A helical surface that mixes greasy side chains with acids and bases poses a chemical problem: a binder has to cover the hydrocarbon without stranding a charge away from water or pressing it against its own kind. The target here, a bacterial cytosolic protein or one domain of it, offers such a surface.

Target sequence: MMSGTHKHRKNIVNRLARIEGHVRAVKQMAQEDRDCGDLLIQLAAIRSALDNCGKLILKDHLEGCVMEAVRNSDEAVVVKLNEAIDKYIK

The starting design is a helical minibinder of 67 residues: SRARRRRLLRLIYETLAEMRRYARQGDPEGLLRASRYLNRLLDEFFEVSREEEEEELAEEFEDEDDQ

A model of the two together, with the target as the first chain:
Amino acid sequence: MMSGTHKHRKNIVNRLARIEGHVRAVKQMAQEDRDCGDLLIQLAAIRSALDNCGKLILKDHLEGCVMEAVRNSDEAVVVKLNEAIDKYIK
Amino acid sequence: SRARRRRLLRLIYETLAEMRRYARQGDPEGLLRASRYLNRLLDEFFEVSREEEEEELAEEFEDEDDQ
């Protein structure tokens, strides 16, 4: 029960740590007066990484909600999933 | 692509409604099938949204280069 979500959570944390380091590196590039085009390329990569991380979080939430709904025959968990999708995708 | 994004969003909400029905009825196989479909719809929705953003950026650069 708990071990599956722990593994997915660890992957999410690792991805966020990578993004954090990437943002820090771009900050240094800006401080060093690096070319603005290079900064924009890096920022686009960071935005893409954040989008991918958000997709992973949402898909992990979907999996957890589905498993709970199957176990309990409970519509309420799917309603909560619907609400999360509403807030993230819009 | 804007029309495709809107169509995918519609399909996502329809699939969520099906999942609610399967959960209420106690149909785990239906729920699992619908959840896999939803997963694919979300993947495609994110891809189309990213492609649309890239197209808008490319058009903006082309307009500026013409100046």

All structures and binding effects here are predictions from computer models of the interface, not measurements. Each candidate adds substitutions to the current lead, which at first is the starting design. Substitutions are always in the binder.

The first candidate changes arginine 20 to glutamine, phenylalanine 45 to tyrosine and arginine 50 to glutamine, and predicted binding drops. Arg20 lies against the target's Glu75, Val78 and Val79 and forms a salt bridge with the glutamate, whereas the shorter, neutral glutamine keeps only Val78. Tyr45 preserves a contact with target Ile89, and Gln50 merely grazes target Lys55, so position 20 is the likeliest source of the loss.

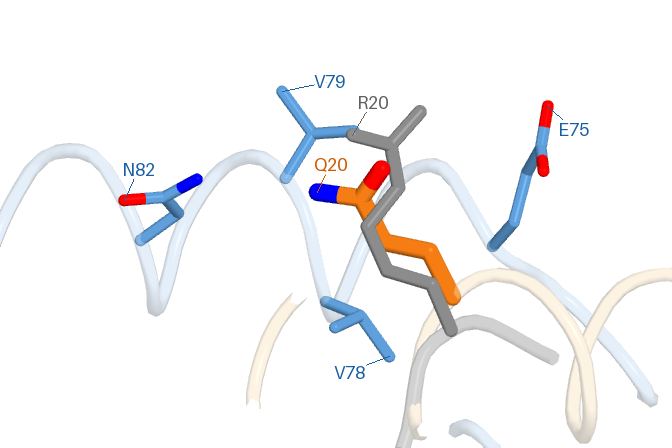
Arginine 20 (gray) to glutamine (orange), with target Glu75, Val78, Val79 and Asn82 in blue. The close-ups each come from a single predicted structure, whose polar contacts are dashed; the description keeps to bonds found in a majority of the models.

Swapped into the current lead, leucine 16 to glutamate and alanine 23 to tyrosine severely impair predicted binding. Beforehand, Leu16 nestles among the target's Leu81, Asn82 and Ile85, and Ala23 touches its Glu75. Afterward, the binder cannot be placed reliably. A charge in that largely greasy patch is probably costly, though the bulky tyrosine may contribute.

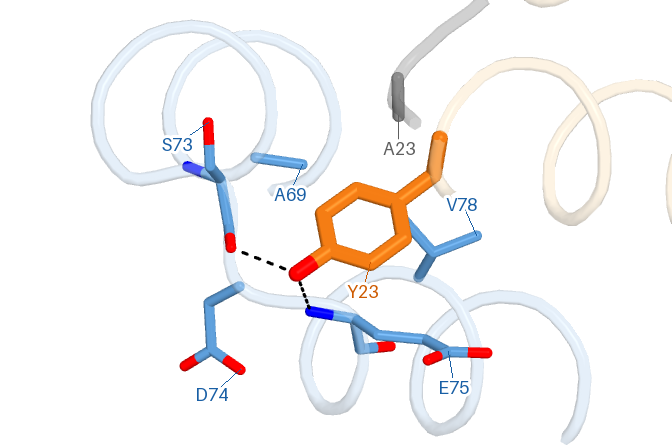
Alanine 23 to tyrosine, with target Ala69, Ser73, Glu75 and Val78.

The variant with phenylalanine 45 to tyrosine and serine 49 to lysine is a stronger predicted binder and becomes the current lead. Ser49 has no steady partner, but lysine reaches the target's Asp51 to form a salt bridge. Either ring at position 45 rests on target Ile89, which makes the new charge pair the more plausible benefit. Nearby, binder Phe46 gains target Asp51 and Leu58, while binder Leu42 lets go of that leucine.

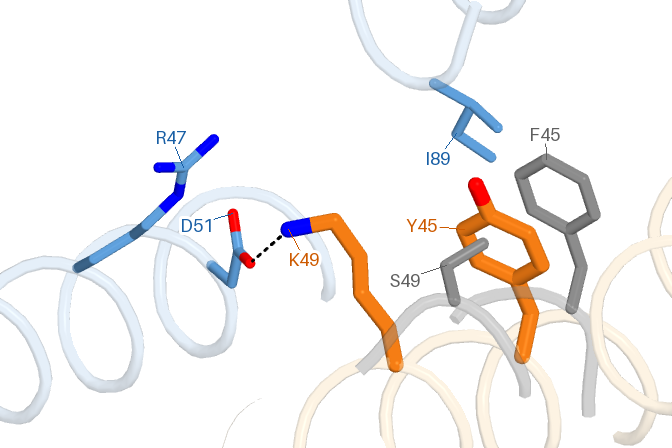
Phenylalanine 45 to tyrosine and serine 49 to lysine, with target Arg47, Asp51 and Ile89.

With isoleucine 12 to tryptophan and phenylalanine 46 to arginine, computed binding falls steeply. Ile12 only brushes the target, but Phe46 sits among its Asp51, Lys55, Leu58, Tyr88 and Ile89. No dependable bound arrangement emerges for the candidate. Arginine would bring positive charge beside a lysine and remove a well-packed ring, and tryptophan may be too large for its spot.

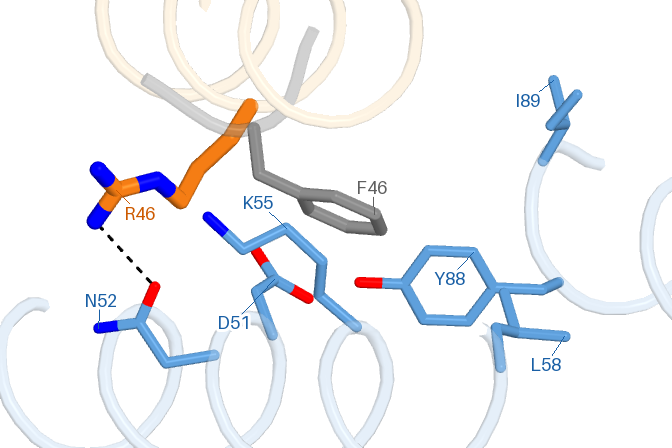
Phenylalanine 46 to arginine, with target Lys55, Leu58, Tyr88 and Ile89.

Introducing leucine 8 to alanine, serine 35 to alanine and asparagine 39 to aspartate boosts predicted binding, and all three carry forward. The hydrogen bond from Asn39 to the target's Lys59 becomes a salt bridge, a plausible gain from adding charge with little change in shape. Position 8 has no steady contact either way. Ser35 rests on target Val66, while alanine only skims it and Leu62, which now also meets binder Met19.

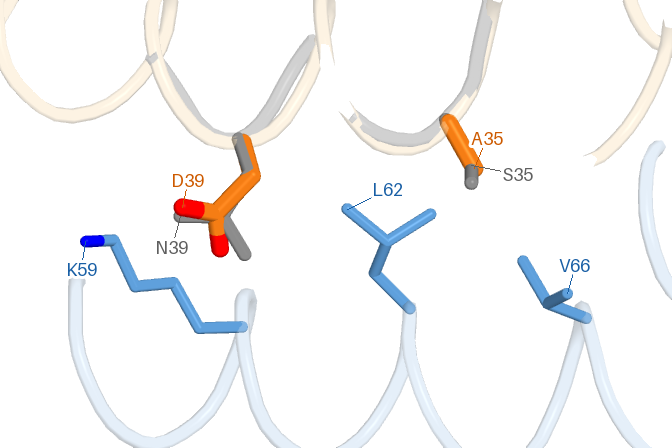
Asparagine 39 to aspartate and serine 35 to alanine, with target Lys59, Leu62 and Val66.

A candidate combining leucine 16 to methionine, phenylalanine 46 to lysine and phenylalanine 61 to glutamate is predicted to bind far more weakly than the current lead. It alters three hydrophobic contacts, including that of Phe61 with the target's Gly37 and Ile41, and yields no trustworthy complex. Turning two packed rings into charges is the obvious suspect, although the effects cannot be separated.

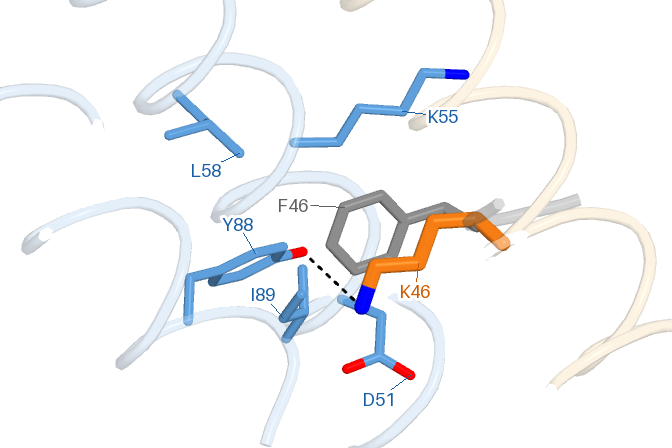
Phenylalanine 46 to lysine, with target Asp51, Lys55, Tyr88 and Ile89.

Given alanine 23 to histidine and phenylalanine 61 to leucine, modelled binding rises, making this the current lead. Where Ala23 touches only the target's Glu75, histidine hydrogen bonds to the backbone of its Ala69 and Asn72 and lies against Ala69, Ser73 and Val78. This grip on a helix end and loop seems to outweigh the loss of binder Arg20's salt bridge. Leu61 covers target Gly37 and Ile41, as phenylalanine does.

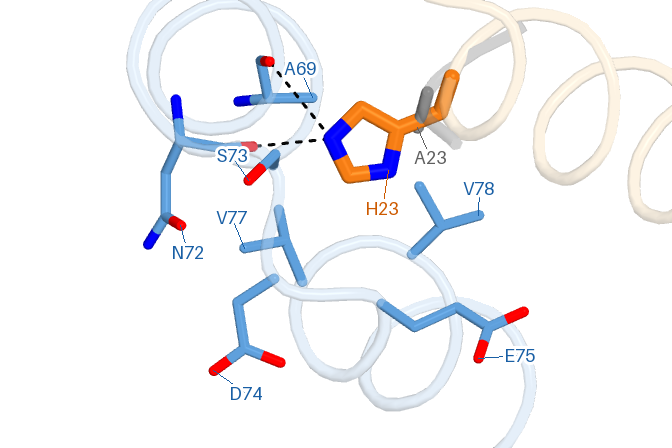
Alanine 23 to histidine, with target Ala69, Asn72, Ser73 and Val78.

Changing aspartate 43 to asparagine and phenylalanine 46 to arginine greatly weakens predicted binding. Asp43 pairs with the target's Lys55 and Lys59, and Phe46 also leans on Lys55. The candidate has no reliable docked structure, but removing an acid and adding a base beside these lysines plausibly replaces attraction with repulsion.

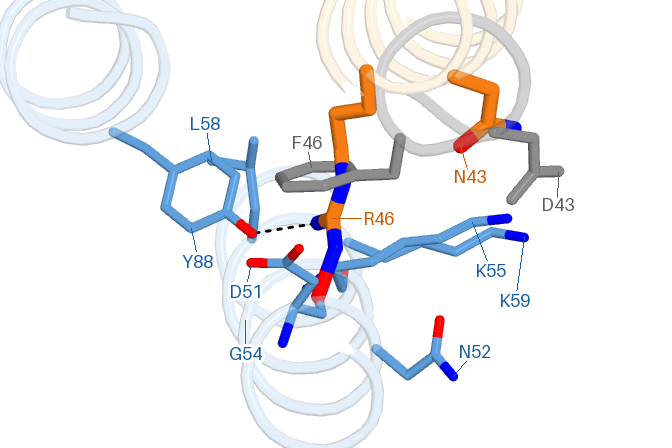
Phenylalanine 46 to arginine and aspartate 43 to asparagine, with target Lys55, Lys59 and Tyr88.

The variant carrying tyrosine 45 to methionine and glutamate 53 to tryptophan is a much weaker binder in the model. Methionine still reaches the target's Ile89. Tryptophan lies across target Arg47 and Asp51 but cannot replace glutamate's salt bridge to the arginine. That loss may matter, as may the contacts shed by binder Met19, His23 and Leu61.

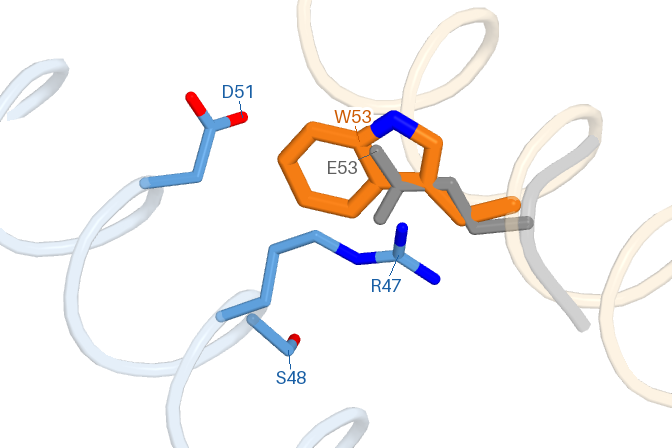
Glutamate 53 to tryptophan, with target Arg47, Ser48 and Asp51.

With leucine 9 to valine, aspartate 39 to arginine and glutamate 53 to arginine, expected binding drops. Valine settles against the target's Ile89, and the arginines find salt bridges, Arg39 to target Glu63 and Arg53 to target Asp51. Yet they also sit beside the target's Lys59 and Arg47, the partners of the original acids. The new pairs apparently fail to pay for the repulsion.

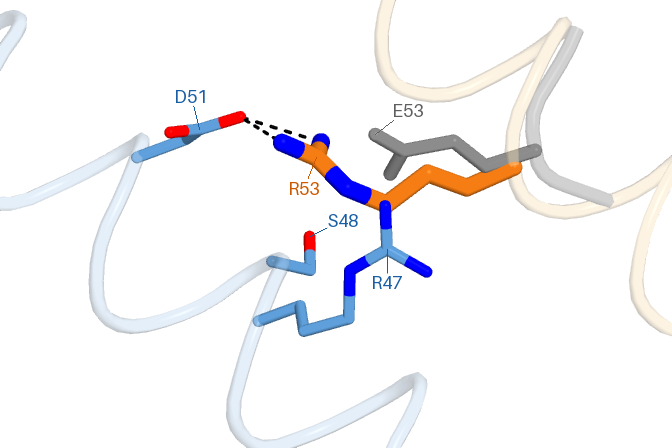
Glutamate 53 to arginine, with target Arg47, Ser48 and Asp51.

Swapping leucine 31 to phenylalanine and glutamate 64 to isoleucine leaves predicted binding about the same, so the current lead stays. Leu31 touches the target's Ala69, and the ring adds its Val66 and Val78. Position 64 remains at the fringe, near target Leu40. Extra contact need not bring a gain, perhaps here because binder Met19 loses a contact and His23 shifts a hydrogen bond.

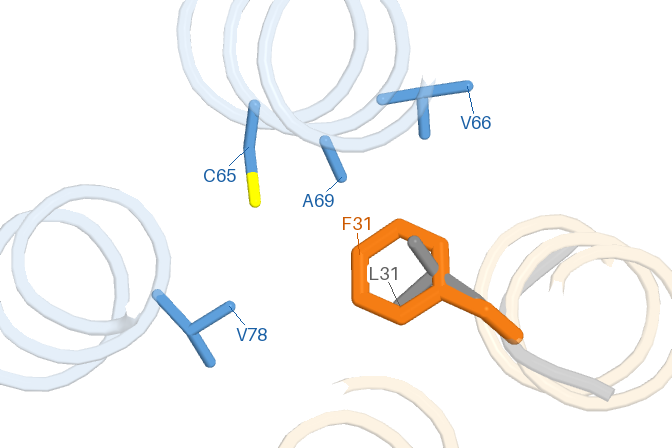
Leucine 31 to phenylalanine, with target Val66, Ala69 and Val78.

The candidate with tyrosine 13 to aspartate and leucine 31 to isoleucine is a weaker predicted binder. Tyr13 rests on the target's Asp86 and hydrogen bonds to it. Aspartate instead sets acid beside acid, which a new salt bridge to target Lys90 seems not to offset. Ile31 keeps target Ala69 and adds Val70, so it looks the milder change.

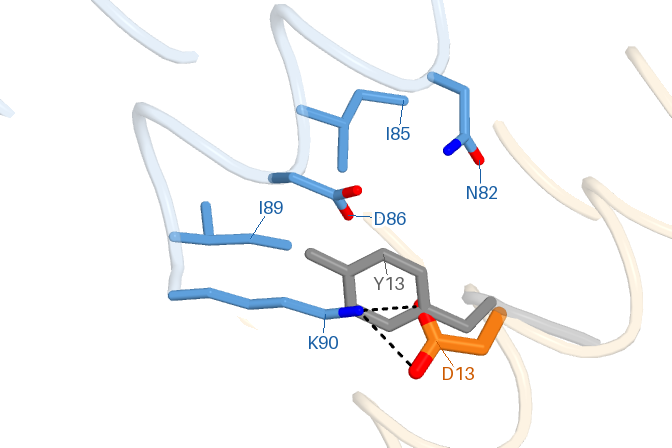
Tyrosine 13 to aspartate, with target Ile85, Asp86 and Lys90.

Given histidine 23 to alanine, glutamate 53 to tyrosine and glutamate 60 to phenylalanine, computed binding declines. Alanine gives up the hydrogen bonds to the target's backbone, and Tyr53 touches target Arg47 without pairing with its charge. Phe60 finds target Leu40 and binder Arg20 regains its salt bridge, but these appear to be too little compensation.

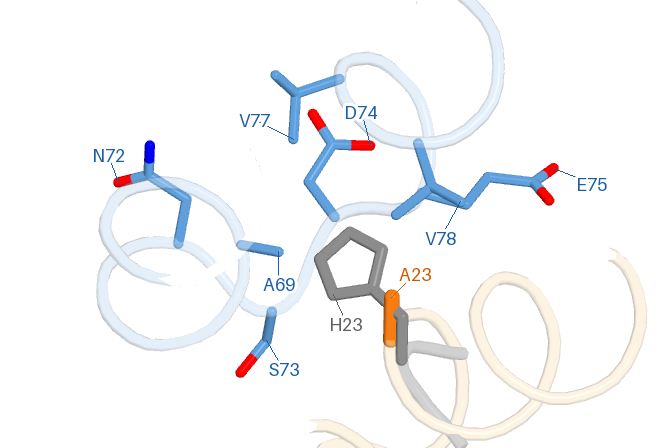
Histidine 23 to alanine, with target Ala69, Asn72, Ser73 and Glu75.

Placed in the current lead, histidine 23 to tyrosine and aspartate 39 to methionine sharply impair predicted binding. Tyrosine trades histidine's hydrogen bonds for others to the backbone of the target's Ser73, Asp74 and Glu75. Methionine lies along target Lys59, Leu62 and Glu63 but forfeits the salt bridge to the lysine. That may hurt, although the contacts do not readily explain so large a fall.

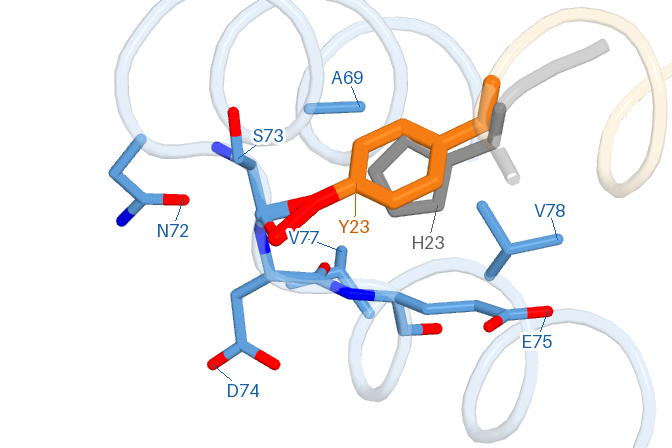
Histidine 23 to tyrosine, with target Ala69, Ser73, Asp74 and Glu75.

The variant with leucine 9 to arginine and glutamate 53 to aspartate is about level with the current lead in predicted binding and is not kept. Arg9 lies against the target's Ile89 and Lys90, where leucine only grazes the former. Asp53 retains the salt bridge to target Arg47, suggesting that charge matters more than length at this position.

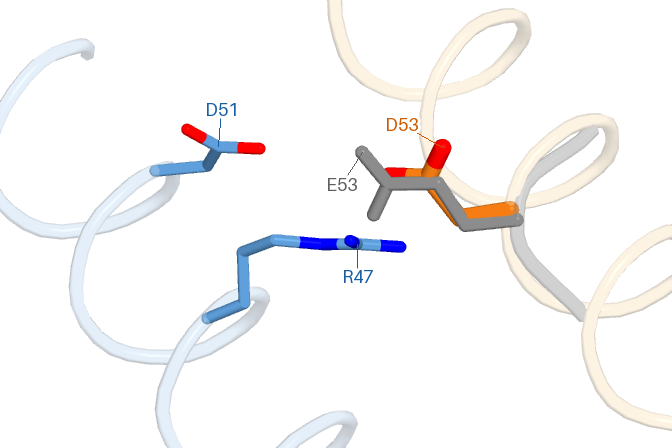
Glutamate 53 to aspartate, with target Arg47 and Asp51.

With methionine 19 to leucine, arginine 20 to isoleucine and histidine 23 to phenylalanine, modelled binding plunges. Met19 spans the target's Leu62 and Leu81, which the shorter leucine scarcely reaches, while Ile20 keeps the contact with target Val78. Phenylalanine sits against the target's loop but has no ring nitrogens for hydrogen bonding. Looser packing and lost polar bonds probably both count.

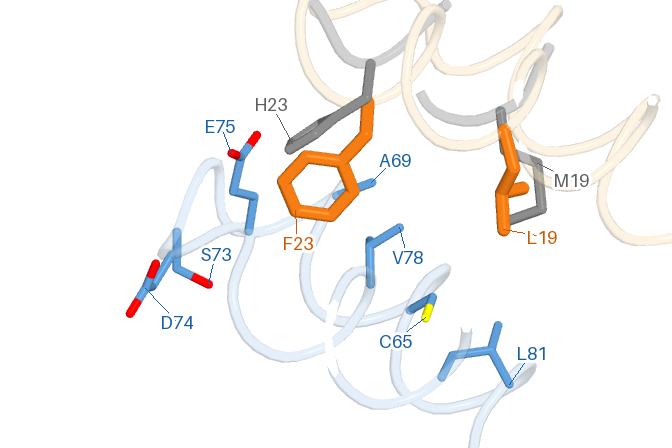
Histidine 23 to phenylalanine and methionine 19 to leucine, with target Ala69, Glu75, Val78 and Leu81.

Substituting leucine 16 to histidine and glutamate 53 to phenylalanine greatly reduces predicted binding. His16 hydrogen bonds to the backbone of the target's Val78 but loses its Ile85, and a polar ring may be poorly suited to that patch. Phe53 touches target Ala44 and Arg47, again at the price of the salt bridge.

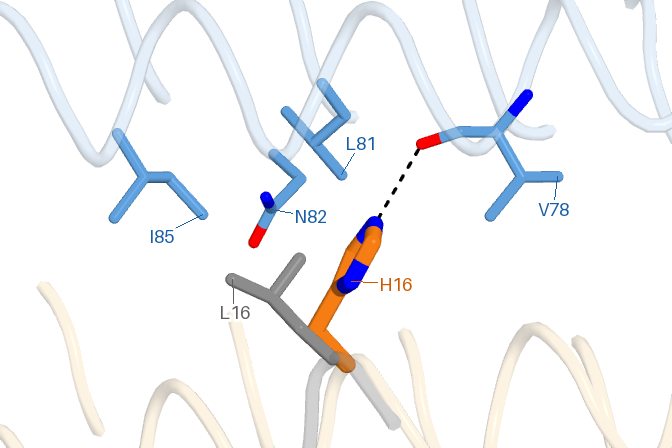
Leucine 16 to histidine, with target Val78, Leu81, Asn82 and Ile85.

A candidate with leucine 9 to methionine and leucine 16 to phenylalanine is expected to bind more weakly. Met9 shifts to the target's Lys90, and Phe16 meets the same target residues as leucine. The cause is not obvious, but binder Met19 loses target Leu81 and binder His23 loses target Val78, so the larger ring may nudge the first helix out of position.

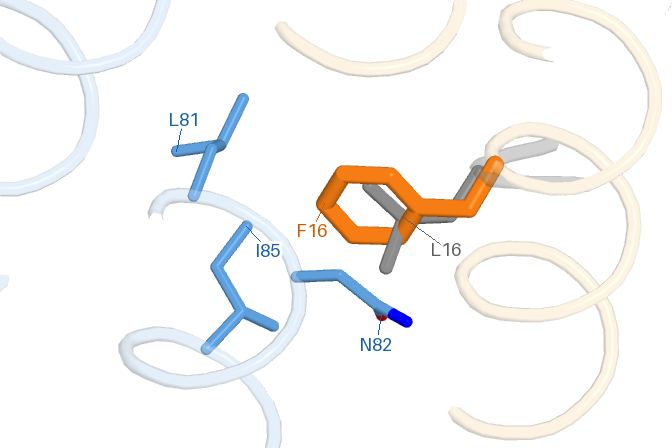
Leucine 16 to phenylalanine, with target Leu81, Asn82 and Ile85.

Given alanine 35 to tryptophan and leucine 42 to glutamate, predicted binding drops. Tryptophan spreads over the target's Glu63, Val66 and Met67. Glutamate gives up leucine's contact with target Leu58 and only brushes the nearby lysines, while binder Met19 and Leu38 both leave target Leu62. The added bulk apparently cannot make up for a loosened hydrophobic center.

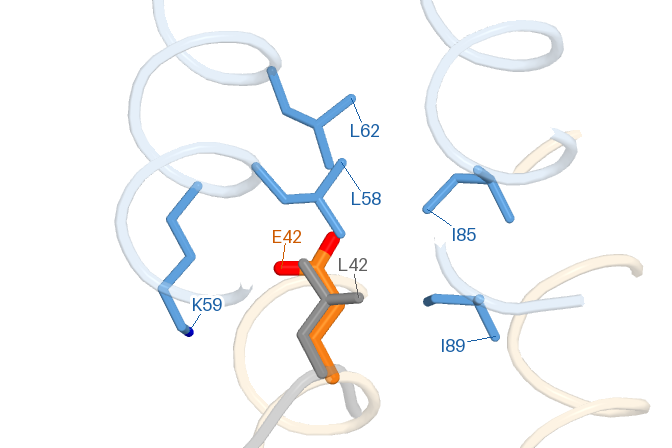
Leucine 42 to glutamate, with target Leu58, Lys59, Leu62 and Ile85.

The best design overall is therefore the one that gains His23 and Leu61 on top of Ala8, Ala35, Asp39, Tyr45 and Lys49. It is predicted to bind far better than the starting design, with a confidently modelled interface.

Final sequence: SRARRRRALRLIYETLAEMRRYHRQGDPEGLLRAARYLDRLLDEYFEVKREEEEEELAEELEDEDDQ

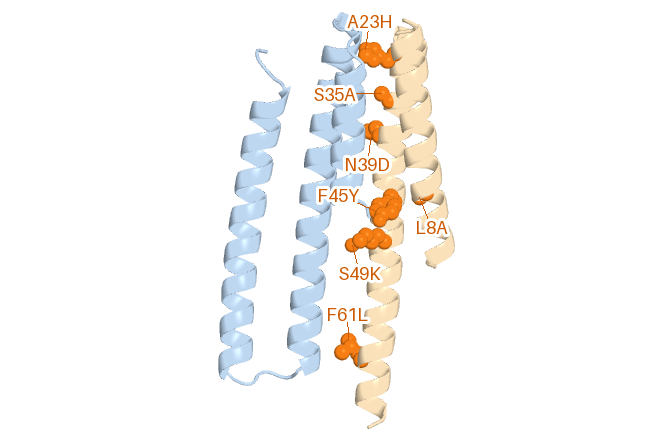
The final complex, with the target pale blue, the binder pale orange and side chains that differ from the start as orange spheres.

The predictions favor a binder with a well-fitted hydrophobic center. On its first helix, Leu16 covers the target's Leu81 and Ile85, and Met19 reaches its Leu62 and Leu81. On the second, Leu38 and Leu42 meet target Leu62 and Leu58, the rings of Tyr45 and Phe46 gather around target Ile89, and Leu57 and Leu61 extend the contact to target Ile41.

Around that center, they favor matched polar partners: acids at binder positions 39 and 43 for the target's Lys59 and Lys55, lysine at 49 for its Asp51, and either acid at 53 for its Arg47. Tyrosine at 13 suits target Asp86, and histidine at 23 suits the backbone of target Ala69 and Asn72. Binder positions 9, 31 and 64 appear more forgiving.

The things to avoid in the binder are positive charge at 46, loss of the acids at 39 and 53, new acids at 13 or 42, larger rings at 23, and polar or bulkier replacements for Leu16. Because every candidate changes several residues at once, each of these preferences is an inference from the pattern of predictions.